User: The target is the protocatechuate 3,4-dioxygenase alpha chain: MSSIRYSRRRLLGGLGCAALALAAPTAWANLLPTPRQSLGPFYPKDLPLDSDNDLLRVEGHMQGARGIPVQLHGRILDARGEPLDHALVEIWQADANGVYLAQGGGRRDAGFQGYGAFETASSGEYLFRTIRPVPYPGRTPHIHVAVTLPGQPRFVTQCYVRGEPGNERDYLFNALKDPRERELLLADFLPGDDGELVARFDIVLGLTPADA

The starting binder is a nanobody: QVQLQESGGGLVQAGGSLRLSCTTSGFTFSIYVLSWFRQAPGEEREFVGAINSRADVTDYADSVKGRFTISRDNAKNTFYLQMNSLKTEDTAVYYCAAKTPGKRGYRDPSKYNYWGQGTQVTVSS

Folding the sequences together gives this model.
């Protein structure tokens, strides 16, 4: 028998008991939770009846989005590193002109959807097609990310681009005083095999006080 | 587990009014697009109307515009179909449904993940 993972887990629904002993874990050290960030002023006010996970296209619009295409992906995990099913992942970000869907106005790229959503399955994986975020006055390039589990308040953070010079001056990024927390919000935006950039951004949900 | 249960169906005379309720369970239900569909015997399931998670955007089938109104109360996990000026052709089983905002096509019943069991509405002349 080739190598064995030593991990045989018995999973009992810890639901039925006082469970510290039961669903108790082949315990390991908890992962550092992804830090929260501000929602900001640009979460869409009128969520569309239709949206998807492909921000590069708007239904009925001939031209696709301007900008550098990116596949943004990752997993939604609990503090023990287990994938979370039925997590609603939402992203919103400025278009290539630095304009959000919620702002509107004449400079907005009508070919950029500006908001997207994805519900995870048992793997905890999510995927979006979007653009590499651009800087705009006062902010380094970033993508807003929200995660909502059944029965839980919305968790909100921001994904930043590793290596952007503006990161050193961004007030929200630098409000995180622990460099380990800042590191959790950085993603590498690297060329993929298909010519689009690929960025991995995992999110670890920890215990959430009543912050909803 | 997300669950949906319709209530409020019944027999009503043409020109009358009826209000359907759909009670849901699941706190994250407030993030879903919610819709009503209906199905007459021998026919395909037909879109009636949809409402977004914040209750500020709605859409309706042409056959019911101006007569039907969808509303939602996220604090009660319930949404409603107010049906006025009912006609015999509104006779159908009415279903509530919920669609996560990750796929397009809110008028297409195949895009909905969660369905109630249906409630009969019969409009007599």
């Amino acid at each position: 028998m080739s190598s064995i993972r030593y991990s045989r887990r018995r999973l009992l629904g810890g639901l039925g008991c006082a469970a510290l002993a039961l669903a108790a874990p082949t315990a390991w050290a908890n992962l550092l939770p992804t830090p929260r960030q501000s929602l900001g002023p640009f979460y869409p006010k009128d969520l569309p009846l239709d949206s998807d996970n492909d921000l590069l296209r708007v239904e009925g619009h001939m031209q696709g989005a301007r900008g550098i295409p990116v596949q943004l992906h990752g997993r939604i995990l609990d503090a023990r590193g287990e994938p979370l099913d039925h997590a609603l992942v939402e992203i919103w970000q400025a278009d290539a002109n630095g304009v959000y869907l919620a702002q509107g106005g004449g400079r907005r790229d009508a070919g950029f959807q500006g908001y997207g959503a994805f519900e995870t399955a048992s793997s905890g994986e999510y995927l979006f097609r979007t653009i590499r975020p651009v800087p705009y006055p006062g902010r380094t390039p970033h993508i807003h990310v929200a995660v909502t589990l059944p029965g839980q308040p919305r968790f909100v953070t921001q994904c930043y681009v590793r290596g952007e010079p503006g990161n050193e001056r961004d007030y929200l990024f630098n409000a995180l005083k622990d460099p380990r927390e800042r590191e959790l919000l950085l993603a590498d935006f690297l060329p993929g095999d298909d010519g689009e950039l690929v960025a991995r951004f995992d999110i670890v949900l920890g215990l959430t006080p009543a912050d909803a | 587990q997300v669950q949906l249960q319709e209530s409020g169906g019944g027999l009503v005379q043409a020109g009358g009014s009826l209000r359907l309720s759909c009670t849901t369970s699941g706190f994250t239900f407030s993030i879903y697009v919610l819709s009503w569909f209906r199905q007459a015997p021998g026919e395909e399931r037909e879109f009636v109307g949809a409402i977004n998670s914040r209750a500020d955007v709605t859409d309706y089938a042409d056959s019911v515009k101006g007569r039907f109104t969808i509303s939602r109360d996220n604090a009660k996990n319930t949404f409603y179909l107010q049906m006025n000026s009912l006609k015999t052709e509104d006779t159908a089983v009415y279903y509530c449904a919920a669609k996560t905002p990750g796929k397009r096509g809110y008028r297409d019943p195949s895009k909905y993940n969660y369905w109630g069991q249906g409630t009969q509405v019969t409009v007599s002349s």

Numbering each chain sequentially, without an antibody scheme, where do they meet?

Expert: The nanobody's CDR2 and CDR3 lie along the target's K45–D52 loop, which mixes leucines with acidic residues. CDR1 and CDR3 also reach target strands bearing L88, A117, E119 and T148. Every structure and outcome here is predicted, and none is measured.

User: Take the start as the incumbent, the design to beat. CDR3's T100 hydrogen-bonds to target E119. What does T100→V do?

Expert: It ranks about level, so the incumbent stays. Valine rests against E119, while binder Y32 picks up a hydrogen bond to it, which may compensate.

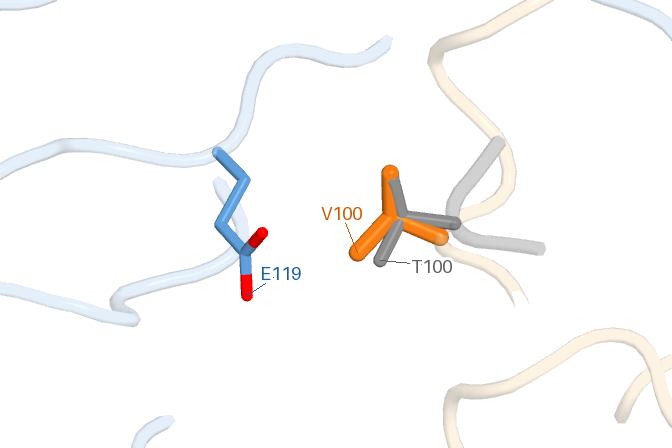
T100→V beside target E119, with the old side chain gray, the new one orange and target residues blue. Only one of the repeated predictions is pictured each time, with dashes for its possible hydrogen bonds; only those that persist from model to model count as bonds in the text.

User: Binder T28 touches target T148, V57 touches L49, and P101 meets S51, L88 and A117. How about T28→V, V57→I and P101→F?

Expert: This design ranks lower and has no reliable placement. Exchanging proline's compact ring for phenylalanine might disturb CDR3, but that replacement isn't isolated.

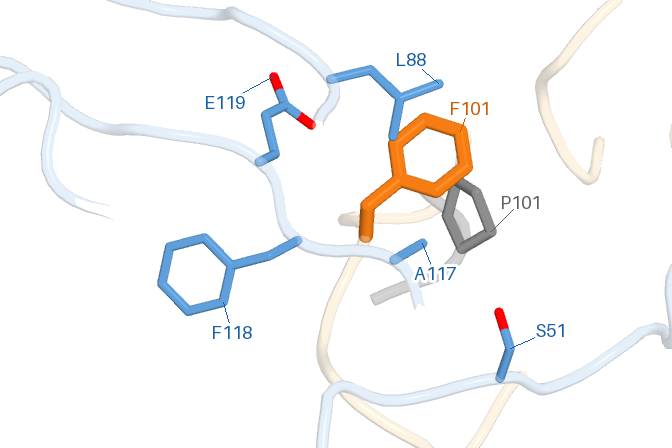
P101→F near target S51, L88 and A117.

User: What of F27→D, R104→A and Y106→L? F27 grazes target G151, R104 forms salt bridges with target D52 and E59, and Y106 lies against target L49 and D50.

Expert: Together they are expected to reduce affinity, and the pose is uncertain. Losing a positive charge beside an acidic loop could contribute, as could losing the aromatic rings.

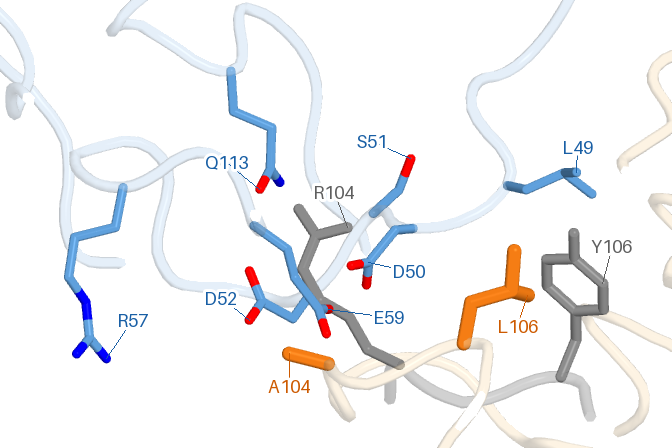
R104→A and Y106→L with target L49, D50, D52 and E59.

User: And F29→D, R54→V and V57→I? F29 has no consistent partner, R54 hydrogen-bonds to the target's K45 backbone, and V57 touches target L49.

Expert: The combination ranks lower, with no dependable geometry. Removing a positive charge and adding a negative one may suit this acidic site poorly.

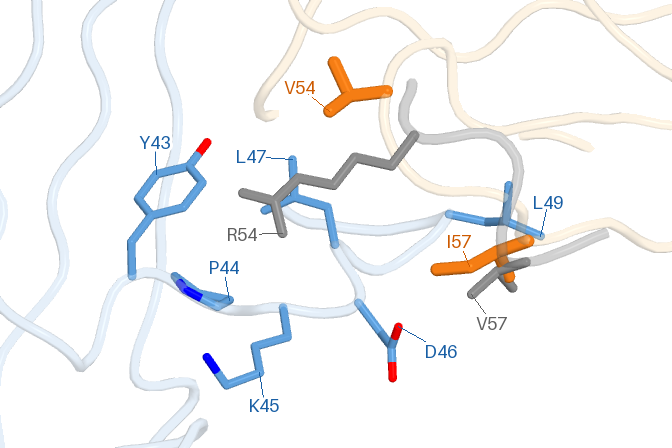
R54→V and V57→I overlaid on the incumbent's pose, near target K45, D46 and L49.

User: CDR1's Y32 makes no steady contact either. Does Y32→F matter?

Expert: The ranking hardly moves, and the incumbent stays. Phenylalanine also finds no lasting partner, so the hydroxyl seems dispensable here.

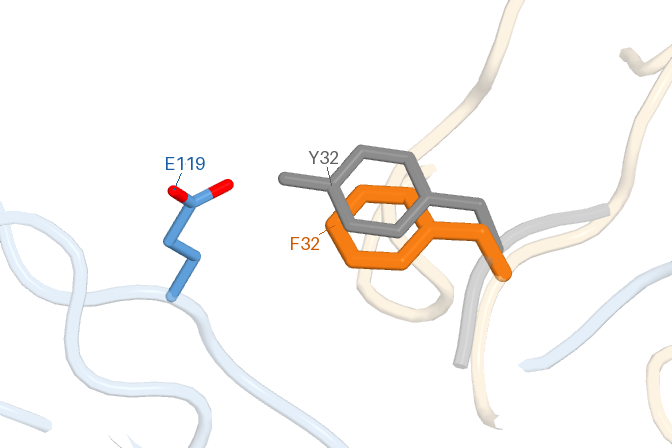
Y32→F with target E119.

User: Besides its salt bridges, binder R104 hydrogen-bonds to target Q113. What about R104→Y alone?

Expert: That is expected to reduce affinity, and the nanobody can't be placed with confidence. Tyrosine lacks arginine's charge and flexible reach, which probably matter among these carboxylates.

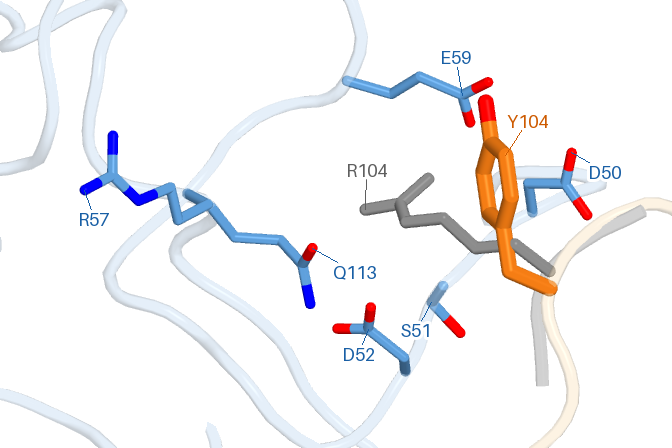
R104→Y overlaid on the incumbent's pose, near target D52, E59 and Q113.

User: And V57→I alone, where CDR2 touches target L49?

Expert: It ranks about the same and isn't kept. Isoleucine still leans on L49, suggesting that the earlier losses involving it depend on the accompanying replacements.

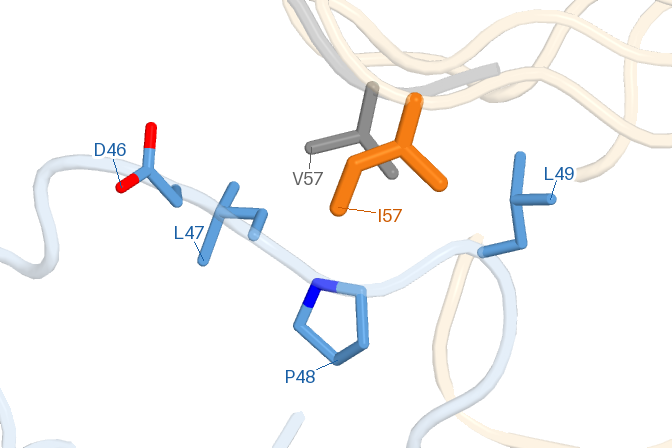
V57→I beside target L47 and L49.

User: What happens with T28→I, Y32→R and V57→T? T28 touches target T148, Y32 lacks a regular partner, and V57 touches target L49.

Expert: This design ranks higher and becomes the incumbent, carrying all three forward. The pose shifts: R32 forms a salt bridge with target E90, T57 hydrogen-bonds to the target's L47 backbone, and I28 has no stable contact. Binder S30 and N52 gain hydrogen bonds to target E119 and the P48 backbone, respectively, while binder P101 leaves S51 and L88. The new polar pairings plausibly help, though no single replacement can take the credit.

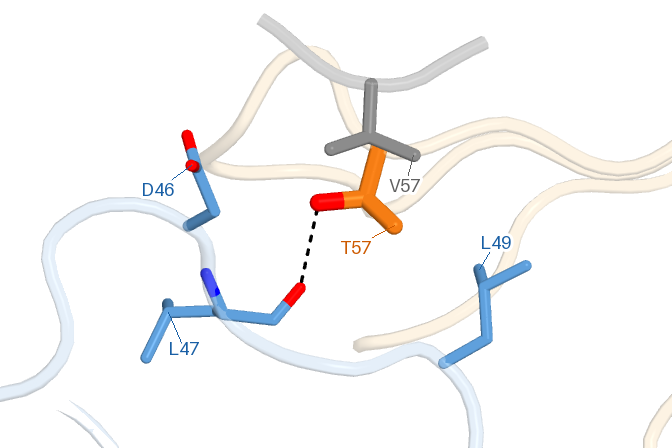
V57→T with target D46, L47 and L49.

User: CDR1's F29 now sits against target L88, T148, L149 and P150. How does F29→W fare?

Expert: Expected affinity is essentially unchanged, so F29 stays. Tryptophan touches the same patch except L88, and its extra bulk apparently adds little.

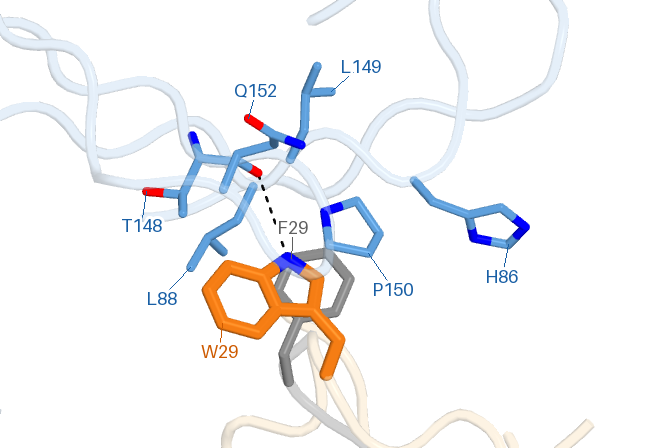
F29→W near target L88, T148, L149 and P150.

User: Binder S30 hydrogen-bonds to target E119, while I51 and R54 just brush target L49 and L47. What about S30→M, I51→Y and R54→E?

Expert: They rank far lower, without a trustworthy pose. Methionine lacks serine's hydroxyl, tyrosine may crowd CDR2, and glutamate adds charge near an acidic loop; any of these could contribute.

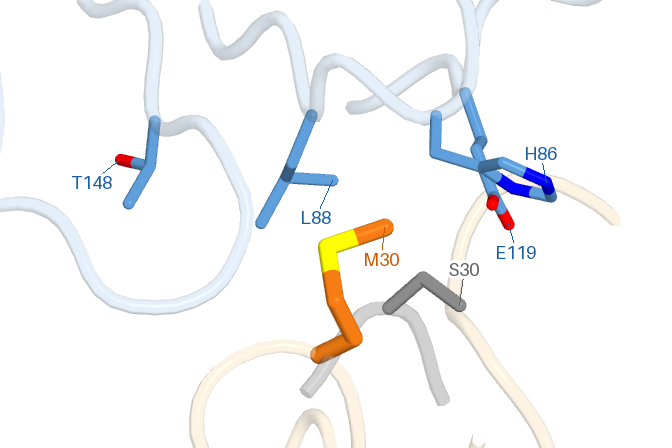
S30→M near target H86, L88 and E119.

User: Consider T57→Y, P101→Y and R104→H. T57 bonds to the target's L47 backbone, P101 touches target A117, and R104 lies against target D52 and the like-charged R57.

Expert: These are expected to reduce affinity sharply. No clear arrangement emerges, so it is only a guess that the tyrosines are too bulky.

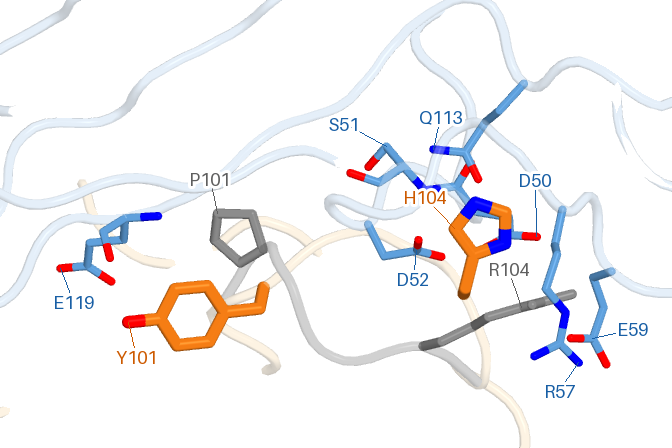
R104→H and P101→Y overlaid on the incumbent's pose, near target D52, R57 and E119.

User: What does F29→S do, where the ring covers target L88 and T148–P150?

Expert: It ranks lower. Serine only skims P150, so lost nonpolar packing is the likely cost.

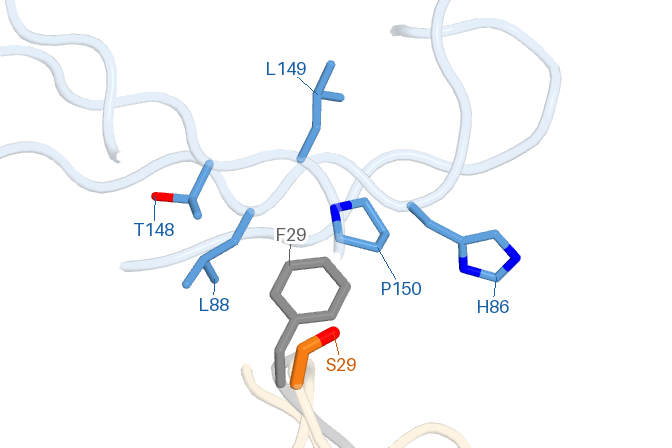
F29→S with target L88, T148, L149 and P150.

User: And F29→D, S30→I and R32→F? F29 covers that same patch, S30 bonds to target E119, and R32 pairs with target E90.

Expert: The design ranks roughly even, leaving the incumbent in place. D29 touches target P150 and hydrogen-bonds to the G151 backbone, I30 rests on target H86 and E119, and F32 meets target S51 and Y115. These contacts may offset those given up.

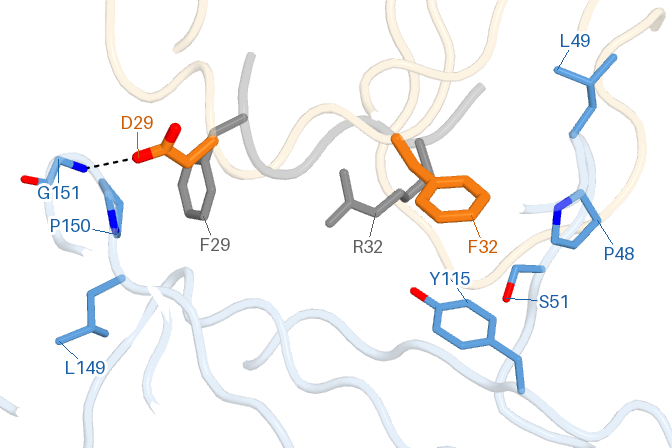
F29→D and R32→F with target S51, Y115, P150 and G151.

User: CDR2's A55 rests on target L47. What follows from A55→Y?

Expert: It ranks much lower. Tyrosine still touches L47, and binder K99 even gains a salt bridge with target D50, so the contacts don't explain the drop.

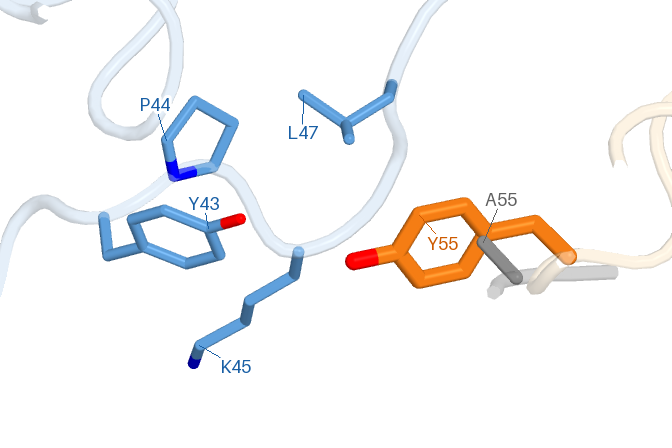
A55→Y near target Y43, K45 and L47.

User: How about F29→V, N52→D and R104→P? F29 covers the target's L88 patch, N52 touches target L47 and bonds to the P48 backbone, and R104 meets target D52 and R57.

Expert: The set is expected to reduce affinity greatly, and its pose is unresolved. Aspartate can't donate asparagine's side-chain hydrogen bonds, and proline removes a charge while constraining CDR3, but these possible causes can't be separated.

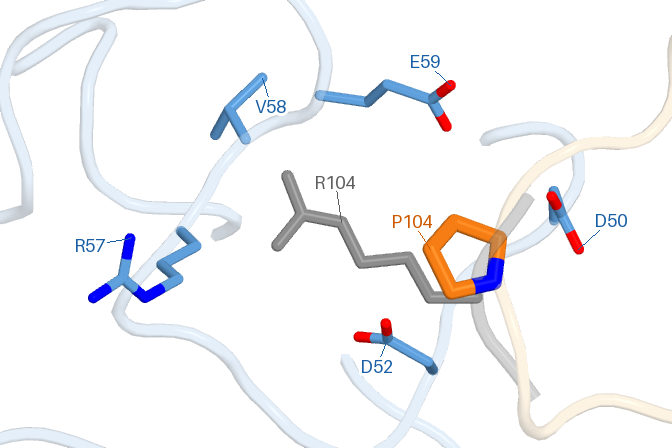
R104→P near target D52, R57 and E59.

User: What about F29→P, again facing target L88, T148, L149 and P150?

Expert: It ranks far higher and becomes the incumbent. Proline keeps all those partners. Binder I28 now reaches target P150, V33 meets target D50, and N52 adds a hydrogen bond to the target's L49 backbone, while R104 moves away from target R57. Proline may hold CDR1 in a favorable shape while preserving the packing that serine loses.

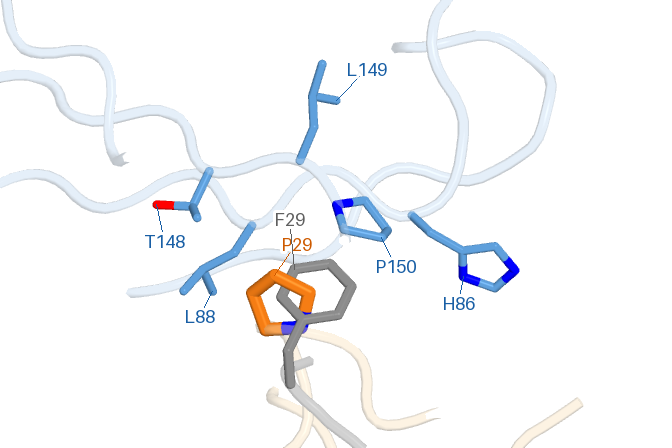
F29→P with target L88, T148, L149 and P150.

User: Binder N52 now bonds to the target backbone at P48 and L49, D59 grazes target L49, and G102 skims target S51 and D52. What do N52→L, D59→F and G102→T do?

Expert: They rank far lower, and no convincing pose appears. Leucine can't supply asparagine's hydrogen bonds, and threonine may restrict CDR3, though neither effect is isolated.

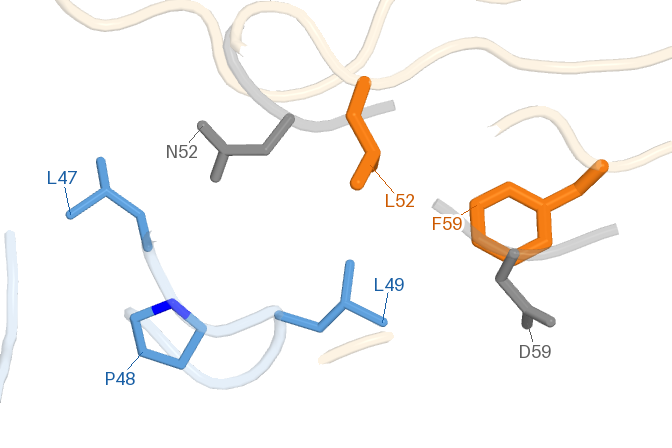
N52→L and D59→F beside target L47, P48 and L49.

User: Which design is best overall?

Expert: The one carrying T28→I, F29→P, Y32→R and V57→T ranks far higher than the start, with a confidently predicted interface: QVQLQESGGGLVQAGGSLRLSCTTSGFIPSIRVLSWFRQAPGEEREFVGAINSRADTTDYADSVKGRFTISRDNAKNTFYLQMNSLKTEDTAVYYCAAKTPGKRGYRDPSKYNYWGQGTQVTVSS

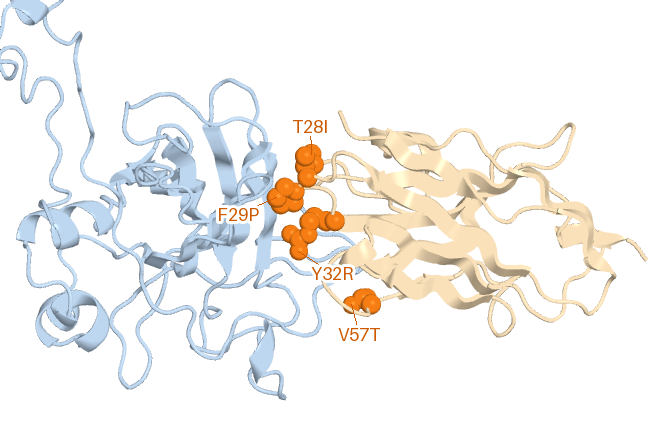
The whole final complex, with the target pale blue, the binder pale orange and side chains that differ from the start as orange spheres.

User: What does this target want from a binder?

Expert: In CDR1, the predictions favor proline at 29 against target L88 and T148–P150, the only gain traced to a single replacement. Beside it, S30 hydrogen-bonds to target E119 and R32 engages target E90 and Y115, although nonpolar residues at both positions are tolerated in one combination.

In CDR2, they favor small polar N52 and T57 bonding to the target's L47–L49 backbone, with alanine at 55. In CDR3, they favor positive charge: K99 pairs with target D50, and R104 with target D52 and E59. Binder P101 rests on target A117, while V33 and Y106 cover target L49.

The predictions argue against serine at binder position 29 and tyrosine at 55 or 104. Aromatics at 101 and replacing N52 also look unfavorable, though that evidence comes only from combined replacements.